# A nanobody at a thioesterase's exposed tyrosine

A tyrosine sits on a helix of acyl-coenzyme A thioesterase 13 isoform X2, from Schizophora flies, close to the start of the protein's chain. All three binding loops (CDRs) of our starting nanobody meet at its ring.

The target, possibly one domain of the protein: MFKVTGGGDGRCIGEFRVAKSHLNAAGTLHGGFIATIVDHVTSYALMSTDSHPGTSVDLRVSYMSPAKESDDVIVDATTLKVGKSLAFIDCVLRKKSDGTIIAKGGQTKYVNFKK

The starting nanobody: QVQLQESGGGLVQAGGSLRLSCAASGSLADAVIMGWYRQAPGKQRELVAAIGDTEPFIYANSVKGRFTISRDNAANTVYLQMNSLKPEDTAVYYCNVEMLGPGYRIAEYWGQGTQVTVSS

Backbone model:
């Protein structure tokens, strides 16, 4: 179960425990699930700036270390800039136990819509 | 599937208060974020307030200090306390819940909306 545990003002912090359903065939946290988390949490981070939610231009994920069933994962997204047309949001996933970076990513969103 | 039903809307004088409720037909334990949106005639739907696991996450600037979002997980209900209402707050208010669904996708659920009308 994924939970938004904090944030606001361009930031969103969430947490989840790796479950069996999150694993790839090798028994580690699925890269596609990580990408889905990056997409949503960066979007929530942007939401907390009271910006238009926009539409995705790109989504980036670099996978750095595996995570296994029962690992607790901290997801931390920060809006880097909200310009007239584009917003840039960064995201890091870390193991809660020791701070090991599982993945880094981010999203660029087009936000030039009328409210 | 979760169904959401808003209640508590109505007609109120400027300066008055209303409390909106959004009752869910099932558990909100898997809810990632829950919130209230509103849509005035001729305008796009806008975020009013959202709440994460336990704490409010954001309020629209136009409602800060006047509106308070809260949740009661035992009752599967999300609330919006609206104080110091202004005619500009007149809109249909919608409850929204985002849940982690099958295939690791966020599923959005929306209520039918409740009308809030603030007379001057």
């Amino acid at each position: 179960m994924f939970k938004v545990t904090g944030g606001g003002d361009g930031r969103c912090i969430g947490e989840f425990r790796v479950a069996k359903s999150h694993l790839n065939a090798a028994g580690t946290l699925h890269g596609g699930f990580i990408a889905t988390i990056v997409d949503h949490v960066t979007s929530y981070a942007l939401m907390s700036t009271d910006s238009h939610p926009g539409t995705s231009v790109d989504l980036r994920v670099s996978y750095m270390s595996p995570a296994k069933e029962s690992d607790d994962v901290i997801v931390d997204a920060t809006t880097l800039k909200v310009g007239k047309s584009l917003a840039f949001i960064d995201c890091v996933l870390r193991k809660k136990s020791d701070g090991t970076i599982i993945a880094k990513g981010g999203q660029t969103k087009y936000v030039n819509f009328k409210k | 599937q979760v169904q959401l039903q808003e209640s508590g809307g109505g007609l109120v004088q400027a300066g008055g208060s209303l409390r909106l409720s959004c009752a869910a037909s099932g558990s909100l334990a898997d809810a990632v974020i829950m919130g209230w949106y509103r849509q005035a005639p001729g305008k796009q739907r806008e975020l009013v307030a959202a709440i994460g696991d336990t704490e409010p996450f954001i309020y629209a600037n136009s409602v800060k200090g006047r509106f308070t979002i809260s949740r009661d997980n035992a009752a599967n209900t999300v609330y919006l306390q609206m104080n110091s209402l202004k005619p500009e707050d007149t809109a249909v208010y919608y409850c929204n819940v985002e849940m982690l669904g099958p295939g690791y996708r966020i599923a959005e659920y929306w209520g039918q909306g409740t009308q809030v009308t603030v007379s001057s």

Every structure and verdict here comes from computation, with no affinity measured. Residues are numbered sequentially along each chain, without an antibody numbering scheme. A script picks the changes, and each trial applies them to the working design, the best binder so far.

## Around the tyrosine

Trial 1 is V32Y/D53A. The binder's Val32, in CDR1, rests against the target's Phe2 and that central tyrosine, Tyr44. Asp53, in CDR2, lies against target Lys3 and shares a backbone hydrogen bond with target Val4.

With both changes present, the binder's hold is predicted to loosen, so they are dropped. Tyr32 hydrogen-bonds to the target's His40 and Val4 backbone but leaves Tyr44, while Ala53 keeps the old contacts. A large ring may fit position 32 poorly, though the lost aspartate could also be responsible.

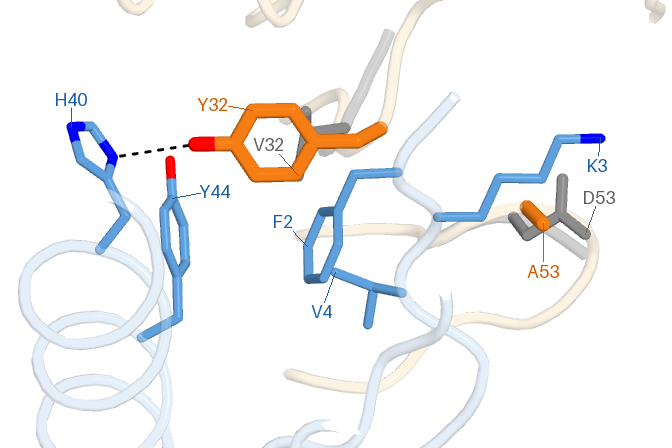
V32Y/D53A near target Phe2, Lys3, Val4, His40 and Tyr44, with old side chains gray, new ones orange and target residues blue. Throughout, dashed lines are the polar contacts of just the one model drawn; the text counts only contacts that most of the models share.

Trial 2 makes E98N/P102R in CDR3. The binder's Glu98 leans on target Tyr44 and hydrogen-bonds to it, while Pro102 has no lasting contact.

The pair leaves predicted binding about as it is and is not kept. The shorter Asn98 only grazes Tyr44, and Arg102 finds no partner. That hydrogen bond appears dispensable here.

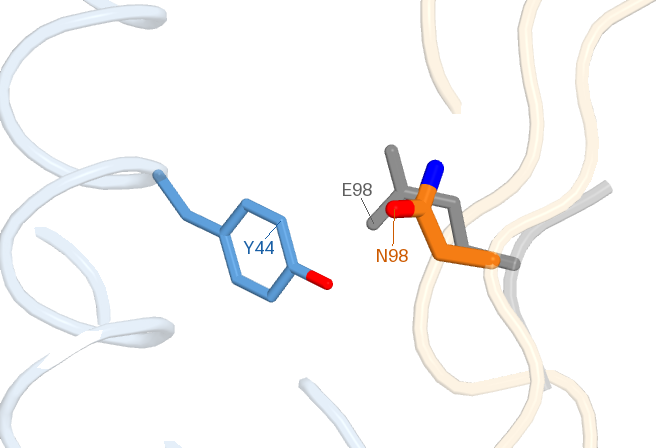
E98N beside target Tyr44.

Trial 3, V32I, adds one carbon to the binder side chain that touches target Phe2 and Tyr44.

In modelled binding, this makes the binder superior to the working design, and Ile32 is carried forward. It touches the same rings, although binder Phe57 slips off target Ser48. A slightly longer hydrocarbon probably fills the space by those aromatic residues more snugly.

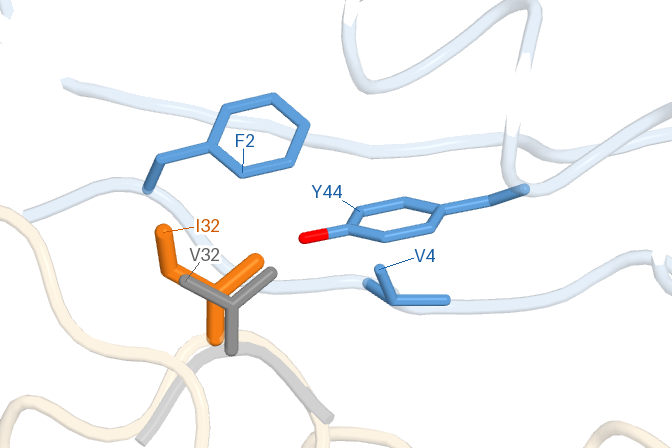
V32I with target Phe2, Val4 and Tyr44.

## The first strand and the helical face

Trial 4 is G52K. The binder's Gly52, in CDR2, just brushes Val4 on the target's first strand.

With lysine there, the predicted hold loosens drastically, and the change is discarded. The model can no longer place the binder reliably. Glycine has no side chain, so a likely explanation is that a long, charged one has too little room.

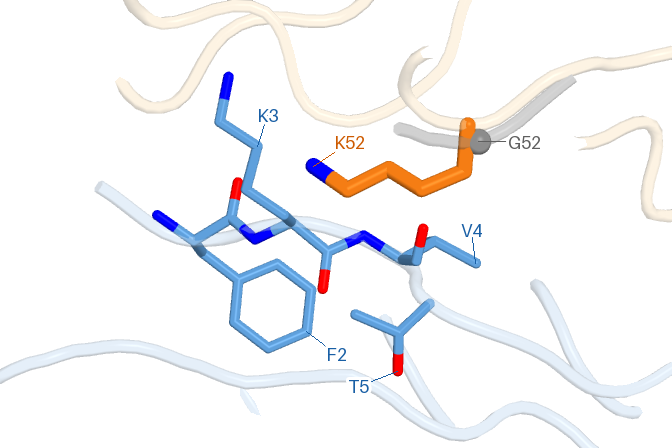
G52K laid onto the earlier design's pose, near target Phe2, Lys3, Val4 and Thr5.

Trial 5, L100V/I106A, shortens two CDR3 side chains. The binder's Leu100 touches target Phe33, and Ile106 covers target Thr36 and His40, all on helical surface.

These changes weaken predicted binding and are dropped. Val100 loses steady contact and Ala106 only skims His40. Binder Ile33 picks up target Val4 and Met47, apparently without making up the difference. The helical face seems to need longer nonpolar side chains, though the two losses cannot be weighed separately.

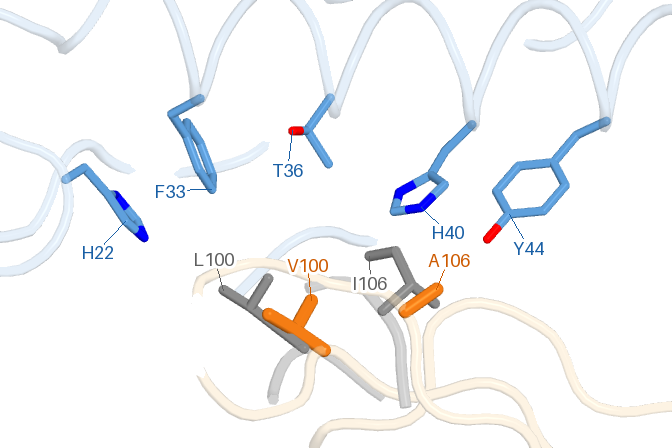
L100V/I106A with target His22, Phe33, Thr36, His40 and Tyr44.

Trial 6 is D53F/F57E. In this working design, binder Asp53 also forms a salt bridge with target Lys3. Binder Phe57 spreads over the target's Val4, Gly6, Gly7, Gly8, Cys12 and Tyr44.

For predicted binding, the variant is far inferior to the working design, which stays. No dependable bound arrangement emerges. Removing the lysine's charge partner could hurt, as could putting a carboxylate on a largely nonpolar patch.

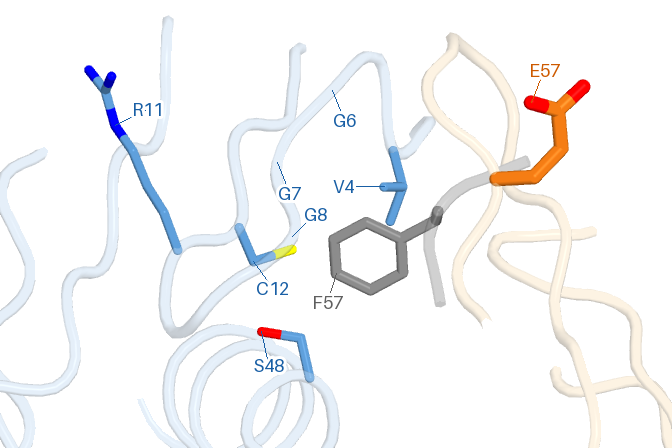
F57E laid onto the earlier design's pose, near target Val4, Gly6 to Gly8, Arg11, Cys12 and Ser48.

Trial 7 combines G52L/Y104T. The binder's Gly52 lies at the edge of target Val4, and Tyr104, in CDR3, rests on target Phe33.

Given both changes, the hold is expected to loosen sharply, and neither is kept. Again the binder's placement is uncertain. Leucine may crowd position 52 as lysine seemed to, and threonine may be too short to cover Phe33.

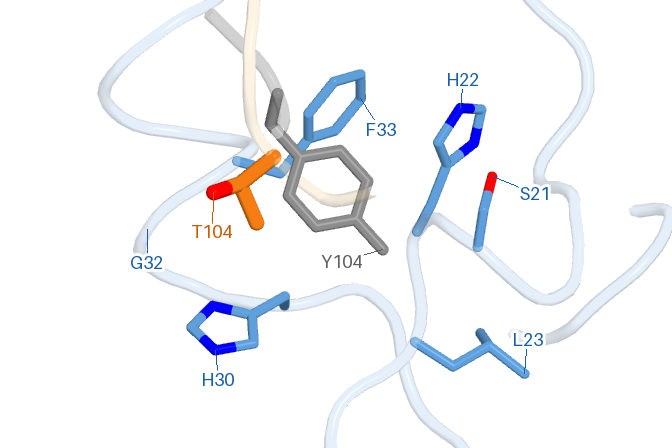
Y104T near target Ser21, His22, His30 and Phe33.

## CDR1 and CDR2 along the start of the chain

Trial 8 is D30Y/I32V. The binder's Asp30 touches target Met1, and Ile32 touches target Phe2 and Tyr44.

The pair weakens computed binding and is set aside. Both new residues keep the same partners, so the contacts do not explain the drop. Undoing the gain from trial 3 is a plausible cause, leaving the effect of Tyr30 unknown.

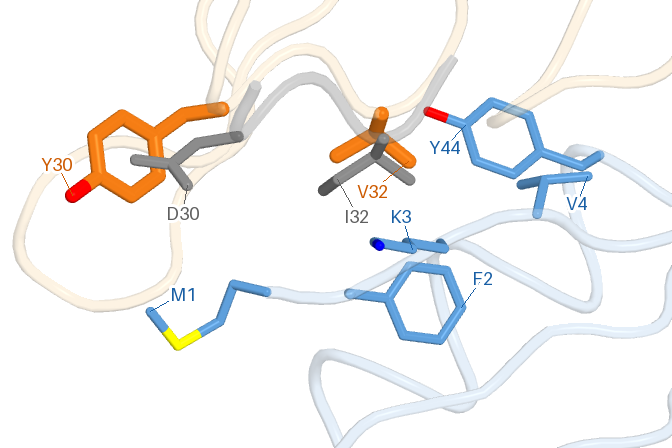
D30Y/I32V with target Met1, Phe2, Lys3, Val4 and Tyr44.

Trial 9, D53W/F57W, puts tryptophan in place of both the binder aspartate paired with target Lys3 and the phenylalanine covering the target's glycine-rich stretch.

In predicted binding, this binder falls far below the working design and is rejected. The model finds no convincing way to seat it. Two bulky rings may be more than this close-fitting region can take, and the charge at position 53 is gone too.

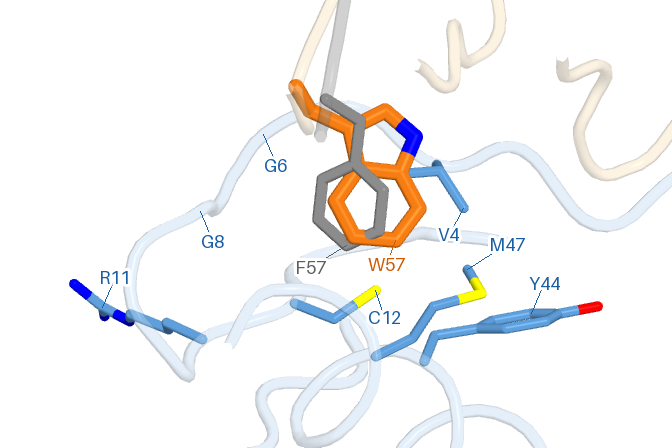
F57W near target Val4, Gly6, Gly8, Arg11, Cys12 and Tyr44.

## The tyrosine's helix and its neighbors

Trial 10 is I58F/E98H. The binder's Ile58, in CDR2, touches target Met47 and Ser48, while Glu98 lies against target Tyr44 and hydrogen-bonds to it.

With these in place, the predicted hold tightens, and both join the working design. Phe58 now reaches Ser48 and Asp50, and His98 preserves both interactions with Tyr44. Elsewhere, binder Phe57 regains Ser48, binder Ile33 meets target Val4, and framework Gln44 meets target Lys115. Phenylalanine may cover the helix end better, and histidine offers the tyrosine a ring as well as a polar partner, but neither can be credited alone.

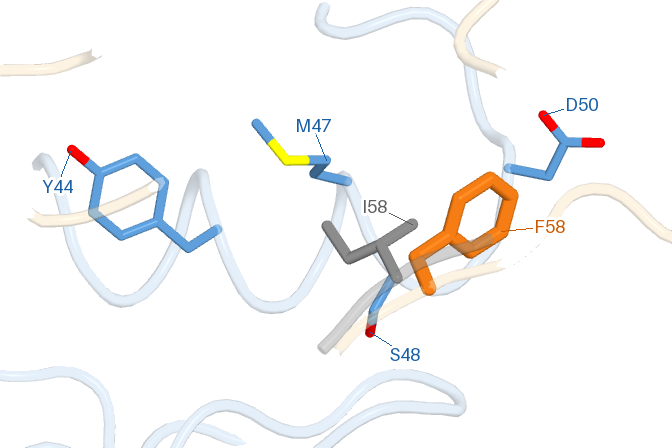
I58F with target Tyr44, Met47, Ser48 and Asp50.

Trial 11, F57M, replaces the binder ring that spans target Val4, Gly6 to Gly8, Cys12, Tyr44 and Ser48.

The change leaves modelled binding roughly as is, and Phe57 stays. Methionine touches only Gly7, Cys12 and Tyr44. A flexible nonpolar chain seemingly covers enough of the patch, so an aromatic ring looks optional.

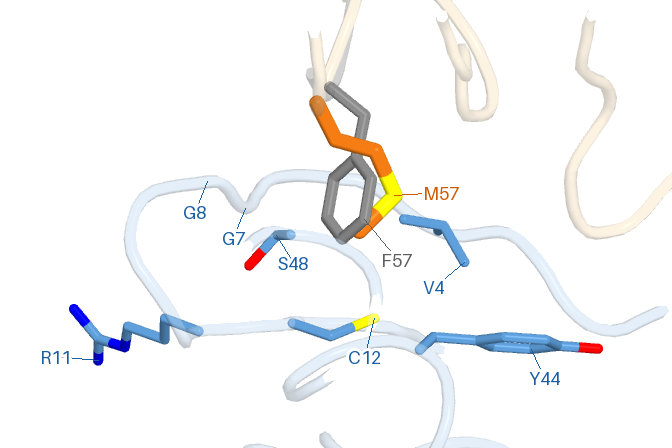
F57M near target Val4, Gly7, Gly8, Cys12, Tyr44 and Ser48.

Trial 12 is I32Y/H98K. Both binder residues touch target Tyr44, with Ile32 also meeting target Phe2 and His98 supplying a hydrogen bond.

The resulting binder is predicted to be far inferior to the working design and is dropped. Tyr32 hydrogen-bonds to Tyr44, while Lys98 touches it without that bond. Binder Phe57 loses target Gly8, Cys12 and Tyr44. The new side chains may push CDR2 off its patch. Tyr32 has now appeared in two weaker variants, though never alone.

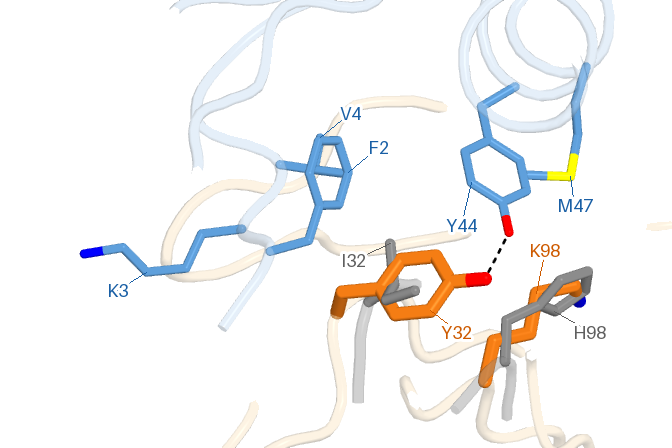
I32Y/H98K with target Phe2, Lys3, Val4, Tyr44 and Met47.

## Along CDR3

Trial 13 is Y104L, at the binder residue resting on target Phe33.

With leucine present, the hold is predicted to tighten, and the change is carried forward. Leu104 keeps Phe33 and adds target His22. Its branched, nonpolar end probably settles between those rings better than a rigid tyrosine does, while offering more reach than the threonine of trial 7.

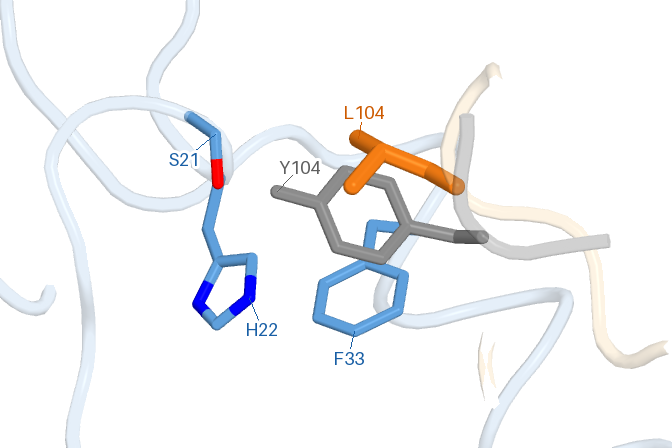
Y104L with target Ser21, His22 and Phe33.

Trial 14 tests P102R by itself. The binder's Pro102 makes no persistent contact with the target.

The change leaves expected binding about the same and is not adopted. Arg102 also stays clear of the target, which probably explains why its charge matters so little.

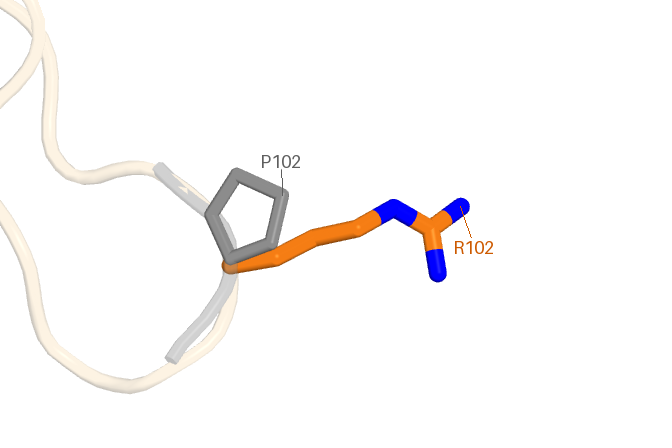
P102R, with no target residue close enough to draw.

Trial 15, A107V/E108S, changes two more binder residues that lack a steady partner.

In computed binding, the variant is on par with the working design, which is retained. Neither new side chain engages the target, so this part of CDR3 appears tolerant.

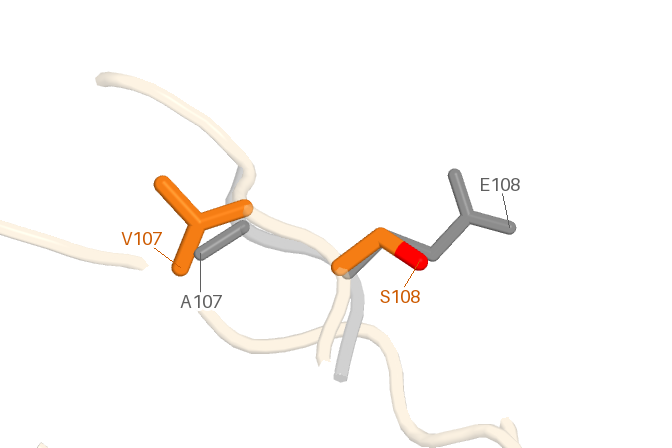
A107V/E108S, with no target residue near enough to show.

## Beside the target's Lys3 and Val4

Trial 16 is A29T/G52M. The binder's Ala29, in CDR1, has no regular contact, and Gly52 lightly touches target Val4.

With the pair present, the predicted hold loosens, and both are dropped. Thr29 grazes target Lys3, and Met52 presses against target Val4 and Gly6. However, binder Asp53 loses Lys3 and its backbone bond to Val4, and binder Phe57 loses Val4 too. Methionine seems to make room by displacing its neighbors, consistent with crowding at position 52, although Thr29 may contribute.

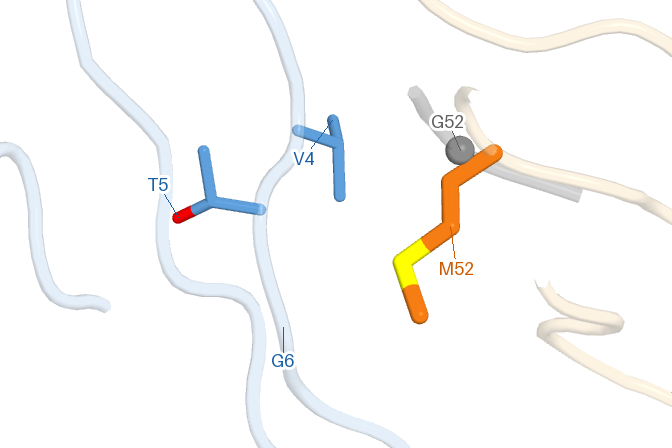
G52M with target Val4, Thr5 and Gly6.

Trial 17, I33N, puts a polar amide in place of the CDR1 isoleucine lying against target Tyr44.

The change weakens modelled binding and is discarded. Asn33 touches target Val4 instead, and binder Phe57 loses target Gly6, Cys12 and Tyr44. New backbone hydrogen bonds from CDR1 and a salt bridge from binder Asp53 to target Lys3 do not compensate. Nonpolar cover around the tyrosine appears to be worth more.

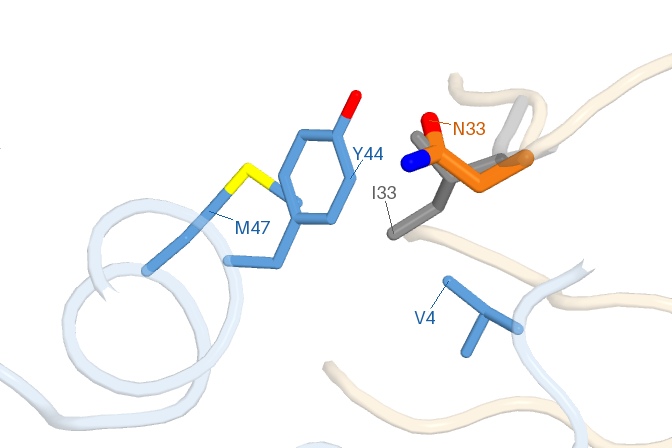
I33N with target Val4, Tyr44 and Met47.

Trial 18 is D53M. The binder's Asp53 lies against target Lys3 and bonds through its backbone to target Val4.

For predicted binding, methionine makes the binder inferior to the working design, so aspartate stays. Met53 keeps both contacts, which leaves the loss unexplained by contacts alone. A negative charge near Lys3 may help even though the salt bridge appears in only some models.

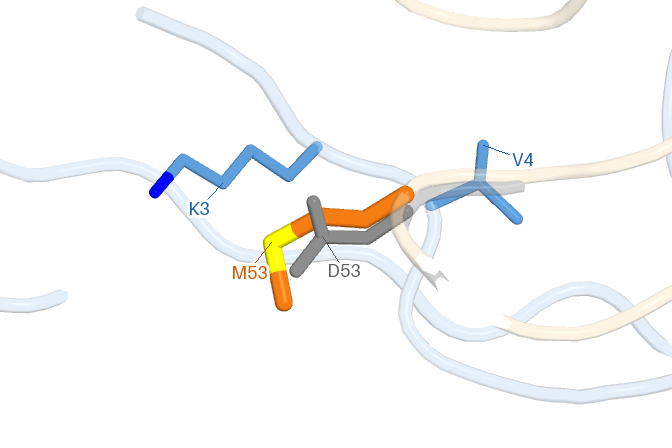
D53M with target Lys3 and Val4.

## The whole interface

The best design overall comes from trial 13 and carries V32I/I58F/E98H/Y104L. It is predicted to bind far better than the starting nanobody, and its interface is modelled with confidence.

Its sequence: QVQLQESGGGLVQAGGSLRLSCAASGSLADAIIMGWYRQAPGKQRELVAAIGDTEPFFYANSVKGRFTISRDNAANTVYLQMNSLKPEDTAVYYCNVHMLGPGLRIAEYWGQGTQVTVSS

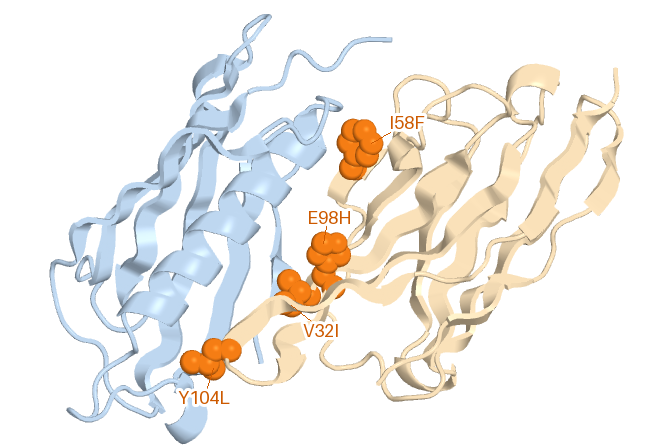
The final complex, with the target pale blue, the binder pale orange and side chains that differ from the start as orange spheres.

The predictions favor a close, mostly nonpolar collar around target Tyr44: isoleucine at binder positions 32 and 33, and phenylalanine or methionine at 57. Histidine at 98, against the tyrosine, and phenylalanine at 58, by target Ser48 and Asp50, are favored as a pair. On the target's helical face, they favor leucine at 104 between His22 and Phe33, supported by full-length Leu100 and Ile106.

Along the target's first strand, the models prefer glycine at binder position 52 and aspartate at 53, beside target Lys3. They argue against adding bulk at 52, placing asparagine at 33 or shortening 100 and 106 together. Tyrosine at 32 and glutamate or tryptophan at 57 are also suspect, though tested only alongside other changes. Positions 102, 107 and 108 make no steady contact, and the changes tried there offer no predicted gain.